Scientist: The target is a formylmethanofuran dehydrogenase subunit E domain-containing protein from Eubacteriales, possibly just one domain of it.

Target sequence: MGQFIRVKDRDTVLEISYEDMIKYHGRFNIGGVALAFKALELGFQRTVPPGEIPERNKISFVSALGESATGVVDAVEMATRAVSRGAMSTDMDFGRDVNAPSNPDGGKFYFEVTYDGKKIGLSVKAGLIPEEFTGLLTIAMSRHLNWEEMQRLQEVKEEIATLVMSKEAEELFDIHQL

Starting minibinder sequence: MTLEEMAEEMAPYLDDATKKFLRKLLKKYREAKERGDELKMKSVRELVEGLRKYLEMRQQEKNK

In silico complex, binder last:
Amino acid sequence: MGQFIRVKDRDTVLEISYEDMIKYHGRFNIGGVALAFKALELGFQRTVPPGEIPERNKISFVSALGESATGVVDAVEMATRAVSRGAMSTDMDFGRDVNAPSNPDGGKFYFEVTYDGKKIGLSVKAGLIPEEFTGLLTIAMSRHLNWEEMQRLQEVKEEIATLVMSKEAEELFDIHQL
Amino acid sequence: MTLEEMAEEMAPYLDDATKKFLRKLLKKYREAKERGDELKMKSVRELVEGLRKYLEMRQQEKNK
Repeated sequence: MGQFIRVKDRDTVLEISYEDMIKYHGRFNIGGVALAFKALELGFQRTVPPGEIPERNKISFVSALGESATGVVDAVEMATRAVSRGAMSTDMDFGRDVNAPSNPDGGKFYFEVTYDGKKIGLSVKAGLIPEEFTGLLTIAMSRHLNWEEMQRLQEVKEEIATLVMSKEAEELFDIHQL
Repeated sequence: MTLEEMAEEMAPYLDDATKKFLRKLLKKYREAKERGDELKMKSVRELVEGLRKYLEMRQQEKNK
């Protein structure tokens, strides 16, 4: 039973599943794919008029995790074509003043979804990003991970994705009215 | 526990490159404290605590 979101591309309704995003990105940054799926789901719920399917070309997205979070970037591009349309930002500065979990490169687990001029911010709730992920990523900023460490980091990313997909989007994010 | 105490506790388990990065994090924390930047202090503390947690988990794995 797959989870999906809908977008309207001209007169065509597209059902875009979490699995479709994985087919586009792969699994390397799977935690980011899952977070982006849920961020889009909640973002549409809060910015799109009730009963309407969002028009694909009216969606913009910000990821304060930066461009290295390719799971988020790829998922958003696959679903909305926001990168191709110049409607995607990965500027970490959007997250500077937001209370959200941080990556050691300065990125923040903070997203913005804009639809037709209506905008919300979504920050990942405290405690959802495992300390083990943060620790391994901190080491990776300092040196190459060995095989065991890289394998463990990938396992932790998979655990994050499984946890994220097991929760309702409202359990994952604090909502910021913008 | 202070960030300096955590760093001392971790040092025997870290390679030189990671110790160097950890010292950079401590410097960022001190700079944030001097300017009253509470969010930056919190962010840096969380990074240091994450590293500490990973090392603890790795130590537990070695002891099984």

All structures and binding outcomes here are computed predictions, not measurements.

The first variant changes the binder's helix 3 with Leu47Tyr, Leu51Phe and Arg58Lys. Leu47 rests on the target's Asn103 and Pro104, and Leu51 on its Ile139. Arg58 forms a salt bridge with target Glu149, near the like-charged Arg143. What's the verdict?

Colleague: Unfavourable, with far weaker predicted binding and no reliable pose. The aromatic rings may crowd the interface, but no single mutation can be blamed.

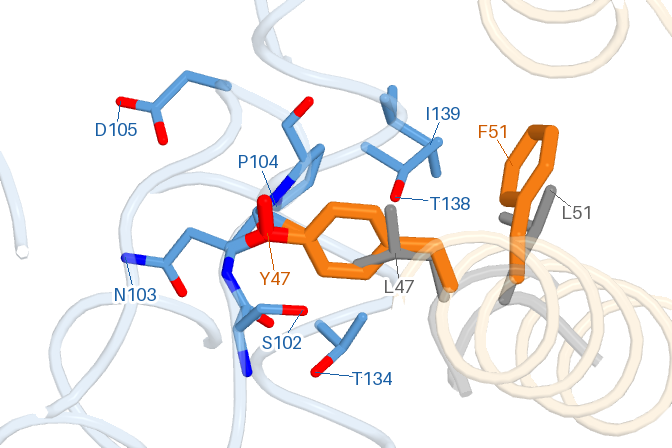
Leu47Tyr and Leu51Phe near target Asn103, Pro104 and Ile139, with old side chains gray, new ones orange and target residues blue. Throughout, dashed lines are the polar contacts of just the one model drawn; some don't hold up in repeat predictions, and the text doesn't count them.

Scientist: Take Leu47Asn alone, replacing that leucine against target Asn103 and Pro104. Does it raise, lower or preserve binding?

Colleague: It preserves predicted binding. Asn47 touches target Pro104 and Thr134, while binder Phe21 picks up target Ser142 and binder Leu51 picks up Thr138. Leucine appears dispensable here.

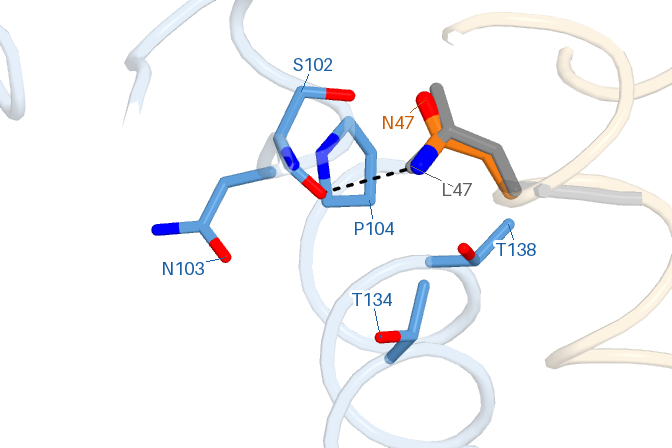
Leu47Asn with target Asn103, Pro104 and Thr134.

Scientist: Next come Ala17Pro in helix 2, and Ser43Asp and Lys53Arg in helix 3. Ala17 touches target Ser142, Ser43 hydrogen-bonds to target Ser102, and Lys53 lies against target Glu131. Would this bind weaker than the starting design, or stronger?

Colleague: Stronger, the prediction says, so this becomes the current lead. Pro17 and Arg53 keep the old partners, Asp43 forms a salt bridge with target Lys108, and binder Leu39 adds target Val98. The new charge pair may help, though the credit belongs to the whole set.

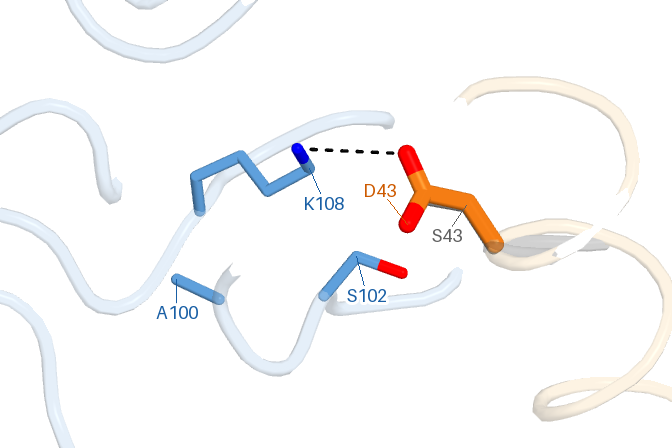
Ser43Asp with target Ala100, Ser102 and Lys108.

Scientist: Now Asp15Gln, Leu39Gly and Gly50Glu. Asp15, in a loop, pairs with target Arg143. In helix 3, Leu39 covers target Asp97, Val98 and Asn99, and Gly50 grazes target Glu131 and Gly135. Is binding gained or reduced?

Colleague: Greatly reduced, in the model. The pose shifts, none of the new residues holds a steady contact, and binder Pro17 and Phe21 lose target Ser142 and Met141 respectively. Removing a salt bridge, stripping a hydrophobic side chain and adding an acid near Glu131 could all contribute.

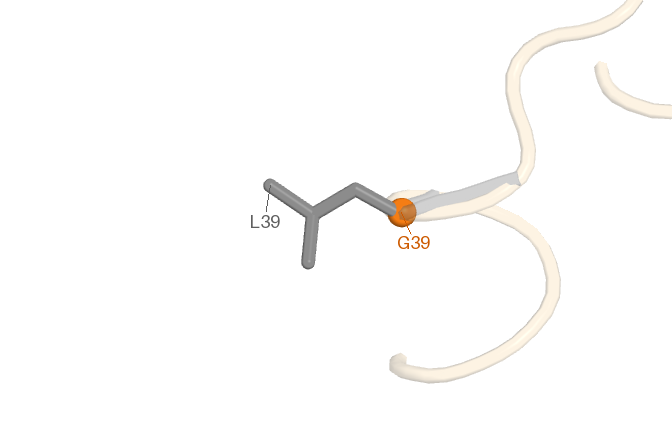
Leu39Gly, with the old binder laid onto the new pose and no target residue close enough to draw.

Scientist: Thr18 in helix 2 only brushes target Ile139, Ser142 and Arg143. If I drop Thr18Val from the panel, do I miss a better binder?

Colleague: Yes, keep it. It's predicted to bind better and becomes the current lead. Val18 settles against Ile139 and Ser142, and binder Asp15 adds packing against Arg143. Swapping a hydroxyl for a methyl keeps the size and probably suits the nonpolar Ile139.

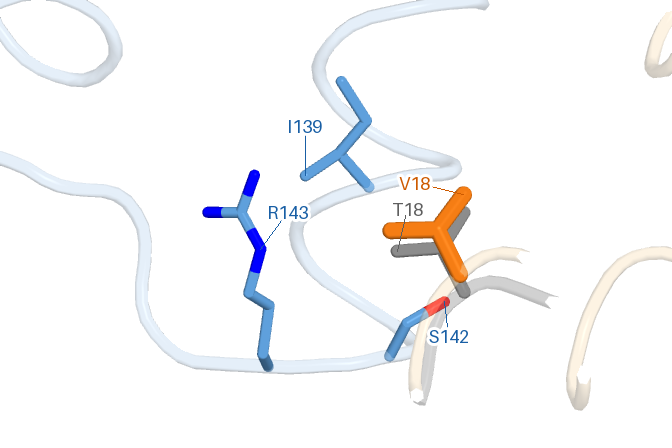
Thr18Val with target Ile139, Ser142 and Arg143.

Scientist: What about Pro17Met, Val18Asp and Arg58Met? Pro17 touches target Ser142, Val18 sits on Ile139 and Ser142, and Arg58 at this point scarcely reaches target Glu149.

Colleague: Strongly unfavourable: predicted binding falls, with no dependable pose. A charge against Ile139 is a plausible cause, though the methionines may matter too.

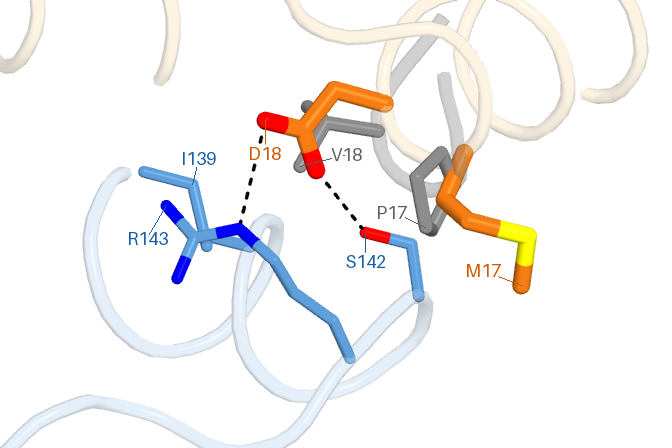
Val18Asp and Pro17Met with target Ile139, Ser142 and Arg143.

Scientist: Leu51 also lies against target Ile139. Tell me whether Leu51Lys raises, lowers or preserves binding.

Colleague: It lowers predicted binding sharply, and no convincing pose remains. Lysine probably brings a charge into a hydrophobic contact, where shedding its water is costly.

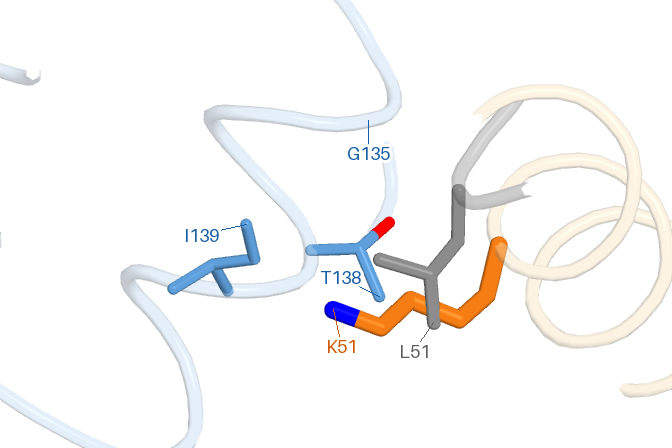
Leu51Lys with target Gly135, Thr138 and Ile139.

Scientist: Arg53 rests against target Glu131. Would Arg53Ala be weaker than the current lead, or stronger?

Colleague: Probably neither; the predictions are roughly equal. Ala53 still touches Glu131, so the long, positive side chain seems optional. The lead keeps arginine.

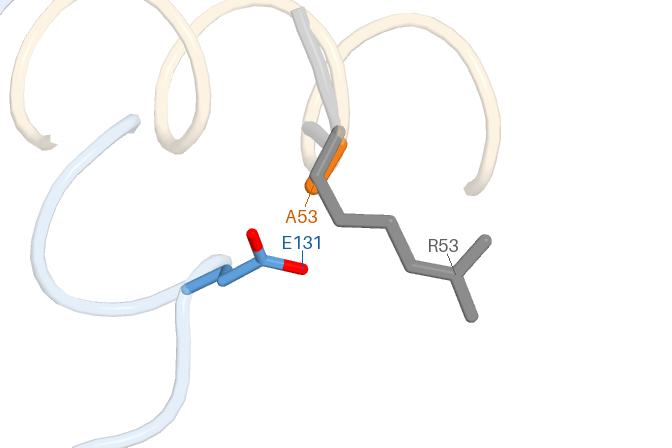
Arg53Ala with target Glu131.

Scientist: Consider Val18Thr, Leu39Lys and Tyr54Phe. On the target, Val18 contacts Ile139 and Ser142, Leu39 contacts Asp97, Val98 and Asn99, and Tyr54 in helix 3 spans Glu132, Gly135, Leu136 and Ile139. Binding gained or reduced?

Colleague: Predicted binding is much reduced. Thr18 only skims the target, and both Phe54 and binder Leu51 lose Ile139. Lys39 retains just Asp97, hydrogen-bonding to its backbone, and binder Arg53 gains a salt bridge with target Glu131. Those polar gains apparently can't offset the looser packing, though the mutations' shares are unclear.

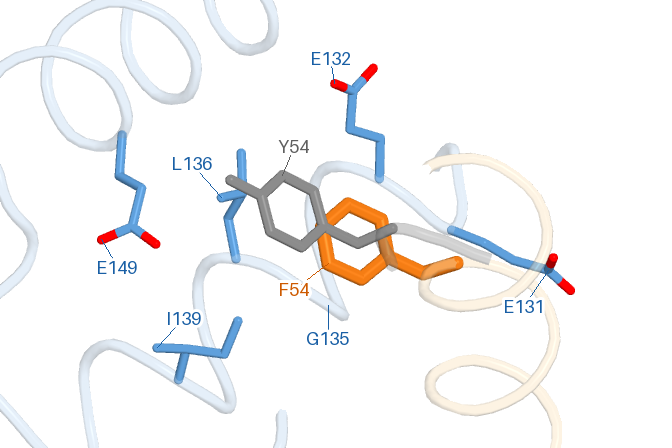
Tyr54Phe with target Glu132, Gly135, Leu136 and Ile139.

Scientist: Tyr54Pro alone replaces the ring lying across that same target patch, from Glu132 to Ile139. Would skipping it mean missing a better binder?

Colleague: No, drop it; predicted binding declines steeply. Pro54 keeps Gly135, Leu136 and Ile139, but it and binder Met57 both lose Glu132, while binder Leu51 gains target Thr138. Proline covers less surface and probably distorts the helix.

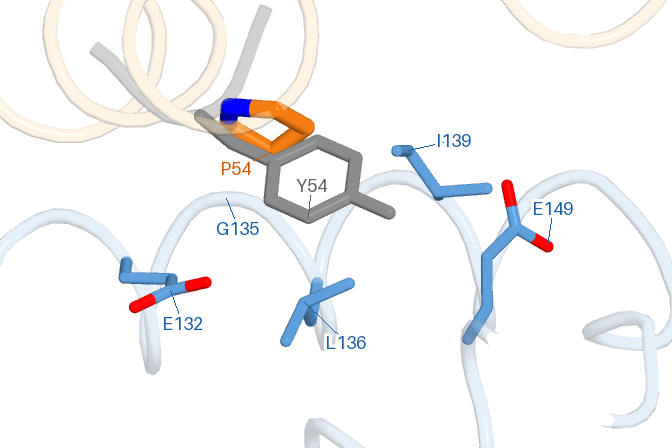
Tyr54Pro with target Glu132, Gly135, Leu136 and Ile139.

Scientist: Gly50 makes only glancing contact with target Glu131, Thr134 and Gly135. What's the verdict on Gly50Ala?

Colleague: Favourable: predicted binding improves, and this is now the current lead. Ala50 nestles against Glu131 and Thr134, and binder Glu49 is no longer close to the like-charged Glu131. The methyl likely fills a small gap, and alanine also stabilizes helices better than glycine.

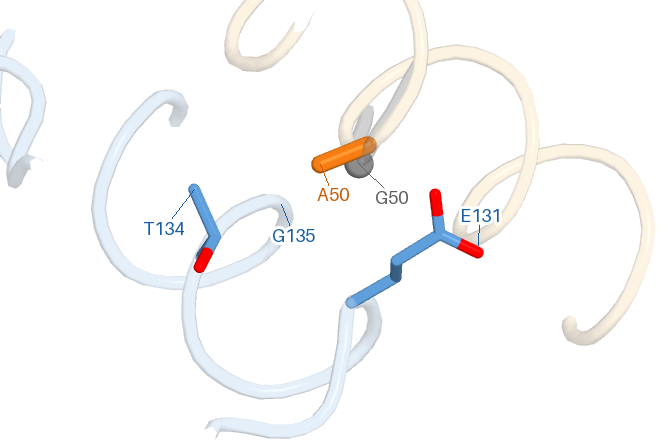
Gly50Ala with target Glu131, Thr134 and Gly135.

Scientist: Then Arg45Glu, Leu47Ile and Lys64Gln. Leu47 touches target Asn103 and Pro104, while Arg45 in helix 3 and the terminal Lys64 have no lasting target contact. Is binding raised, lowered or preserved?

Colleague: Preserved, by prediction, so the lead stands. Ile47 keeps Pro104 but not Asn103. Glu45 and Gln64 remain uninvolved, which probably explains why their charge changes are tolerated.

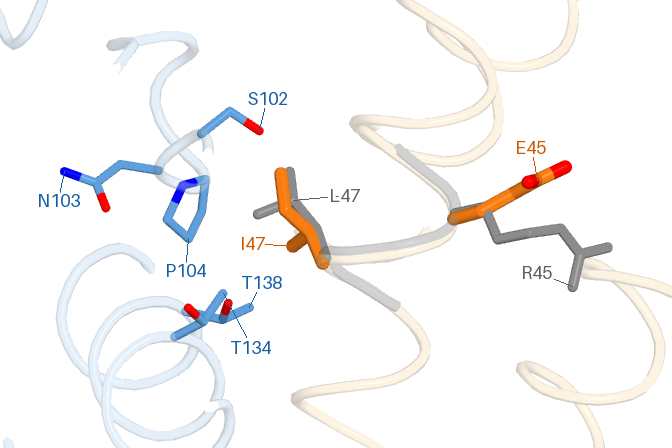
Leu47Ile and Arg45Glu, with target Asn103, Pro104 and Thr134.

Scientist: Phe21 in helix 2 lies against target Pro104, Thr138 and Met141. Would Phe21Asn bind weaker or stronger?

Colleague: About equally, according to the model, and the lead is unchanged. Asn21 gives up that packing and hydrogen-bonds to target Ser142. The bond may compensate, or the ring may contribute less than its contacts suggest.

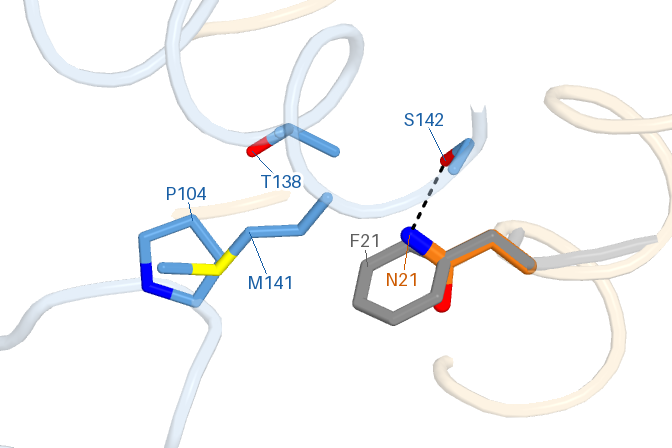
Phe21Asn with target Pro104, Thr138, Met141 and Ser142.

Scientist: Now Asp15Tyr, Tyr54Ser and Met57Lys. Asp15 has its salt bridge with target Arg143, Tyr54 covers the target patch from Glu132 to Ile139, and Met57 in helix 3 touches Glu132. Is binding gained or reduced?

Colleague: Heavily reduced in the prediction, with no trustworthy pose. Losing the ring at 54 is a reasonable suspect, but the salt bridge and the methionine go with it.

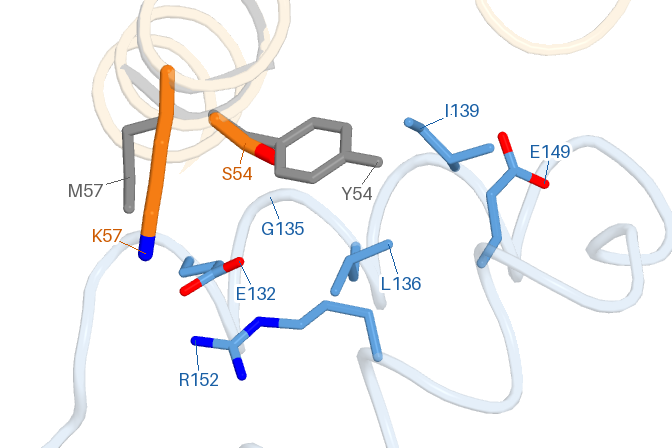
Tyr54Ser and Met57Lys, laid onto the earlier design's pose, with target Glu132, Leu136 and Ile139.

Scientist: Ala50 sits against target Glu131 and Thr134. I'm tempted to leave out Ala50Glu. Would I miss a better binder?

Colleague: No, it's predicted to bind worse. Glu50 keeps both contacts and even hydrogen-bonds to Thr134, but a larger, negative side chain beside Glu131 probably costs more than that bond returns.

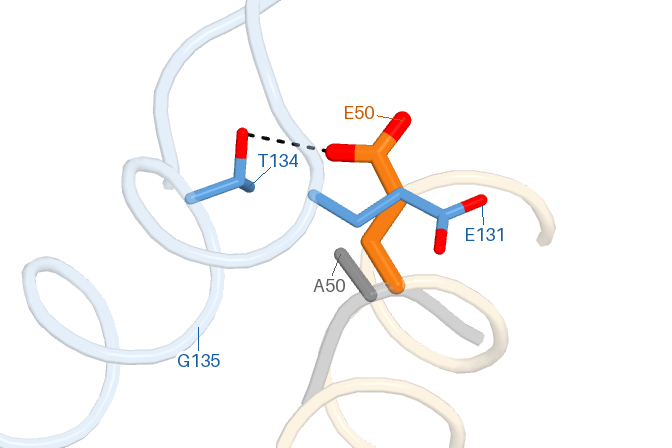
Ala50Glu with target Glu131, Thr134 and Gly135.

Scientist: How do you judge Leu39Asp, Leu47Ser and Ala50Tyr? Their present target partners are Asp97, Val98 and Asn99 for Leu39, Asn103 and Pro104 for Leu47, and Glu131 and Thr134 for Ala50.

Colleague: Very unfavourable: predicted binding is far weaker and the pose uncertain. Asp39 might repel Asp97, and Tyr50 might not fit, but these effects can't be separated.

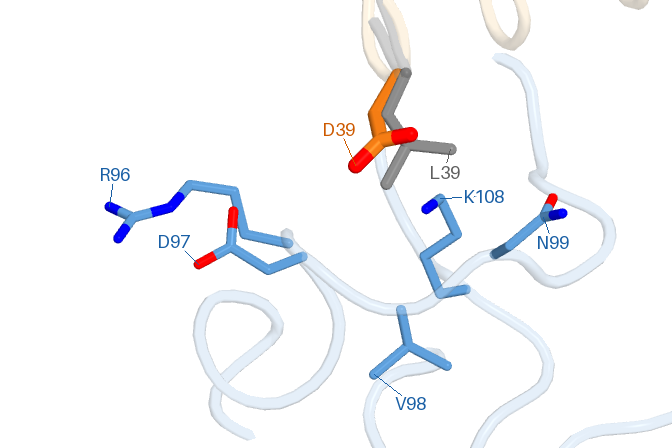
Leu39Asp, laid onto the earlier design's pose, with target Asp97, Val98 and Asn99.

Scientist: Leu39Ile alone changes the residue on that target loop of Asp97, Val98 and Asn99. Does it raise, lower or preserve binding?

Colleague: It preserves it, as modelled, and the lead keeps leucine. Ile39 holds Asp97 and Val98 but loses Asn99, while binder Asp43 adds packing against target Lys108. A similar hydrophobic side chain seems to serve equally well.

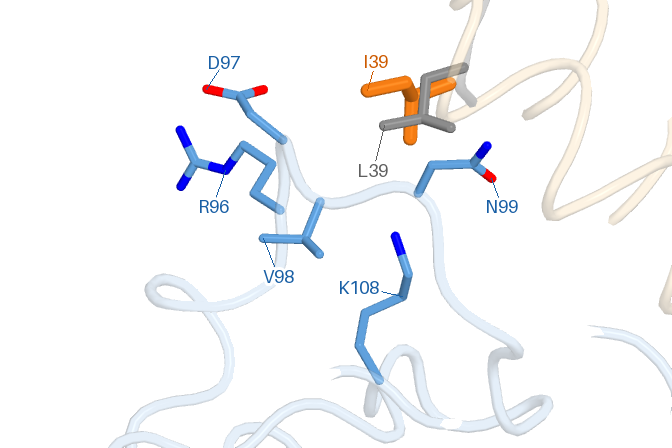
Leu39Ile with target Asp97, Val98, Asn99 and Lys108.

Scientist: Take Leu47Lys, Arg53Glu and Tyr54Arg. Leu47 touches target Asn103 and Pro104, Arg53 now has a salt bridge with target Glu131, and Tyr54 lies across target Glu132, Gly135, Leu136 and Ile139. Weaker than the current lead, or stronger?

Colleague: Much weaker, the model predicts, and it finds no credible pose. Glu53 could repel Glu131, and Arg54 would bring charge to a largely nonpolar patch, though neither is tested alone.

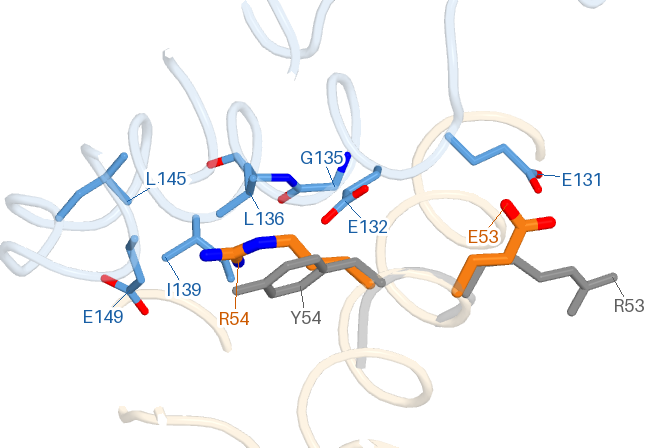
Tyr54Arg and Arg53Glu, laid onto the earlier design's pose, with target Glu131, Glu132, Leu136 and Ile139.

Scientist: Which design comes out best overall?

Colleague: The one carrying Ala17Pro, Thr18Val, Ser43Asp, Gly50Ala and Lys53Arg. It's predicted to bind far better than the start, with a confidently modelled interface.

Its sequence: MTLEEMAEEMAPYLDDPVKKFLRKLLKKYREAKERGDELKMKDVRELVEALRRYLEMRQQEKNK

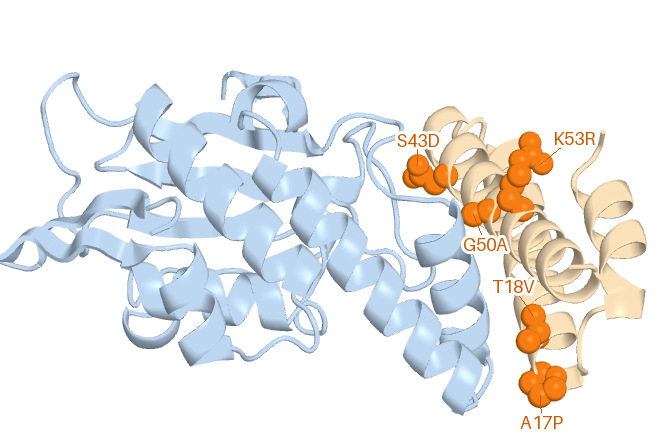
The whole final complex, with the target pale blue, the binder pale orange and side chains that differ from the start as orange spheres.

Scientist: So what does this target want from a binder?

Colleague: The predictions favor close, mostly nonpolar packing along the target helix from Glu131 to Ser142, especially around Ile139. On the binder, that means valine at 18, leucine at 51, tyrosine at 54 and a small alanine at 50.

Around that core, the best design pairs its Asp15 with target Arg143, Asp43 with Lys108, and Arg58 with Glu149, though none of these pairs is tested alone. Leucine or isoleucine suits binder position 39. Positions 21 and 47 tolerate asparagine, and 53 tolerates alanine.

The clearest things the predictions warn against are lysine at 51, proline at 54 and glutamate at 50. Charges at 18, 39 or 54 and aromatic rings at 47, 50 or 51 also look risky, but that evidence comes only from combined mutations.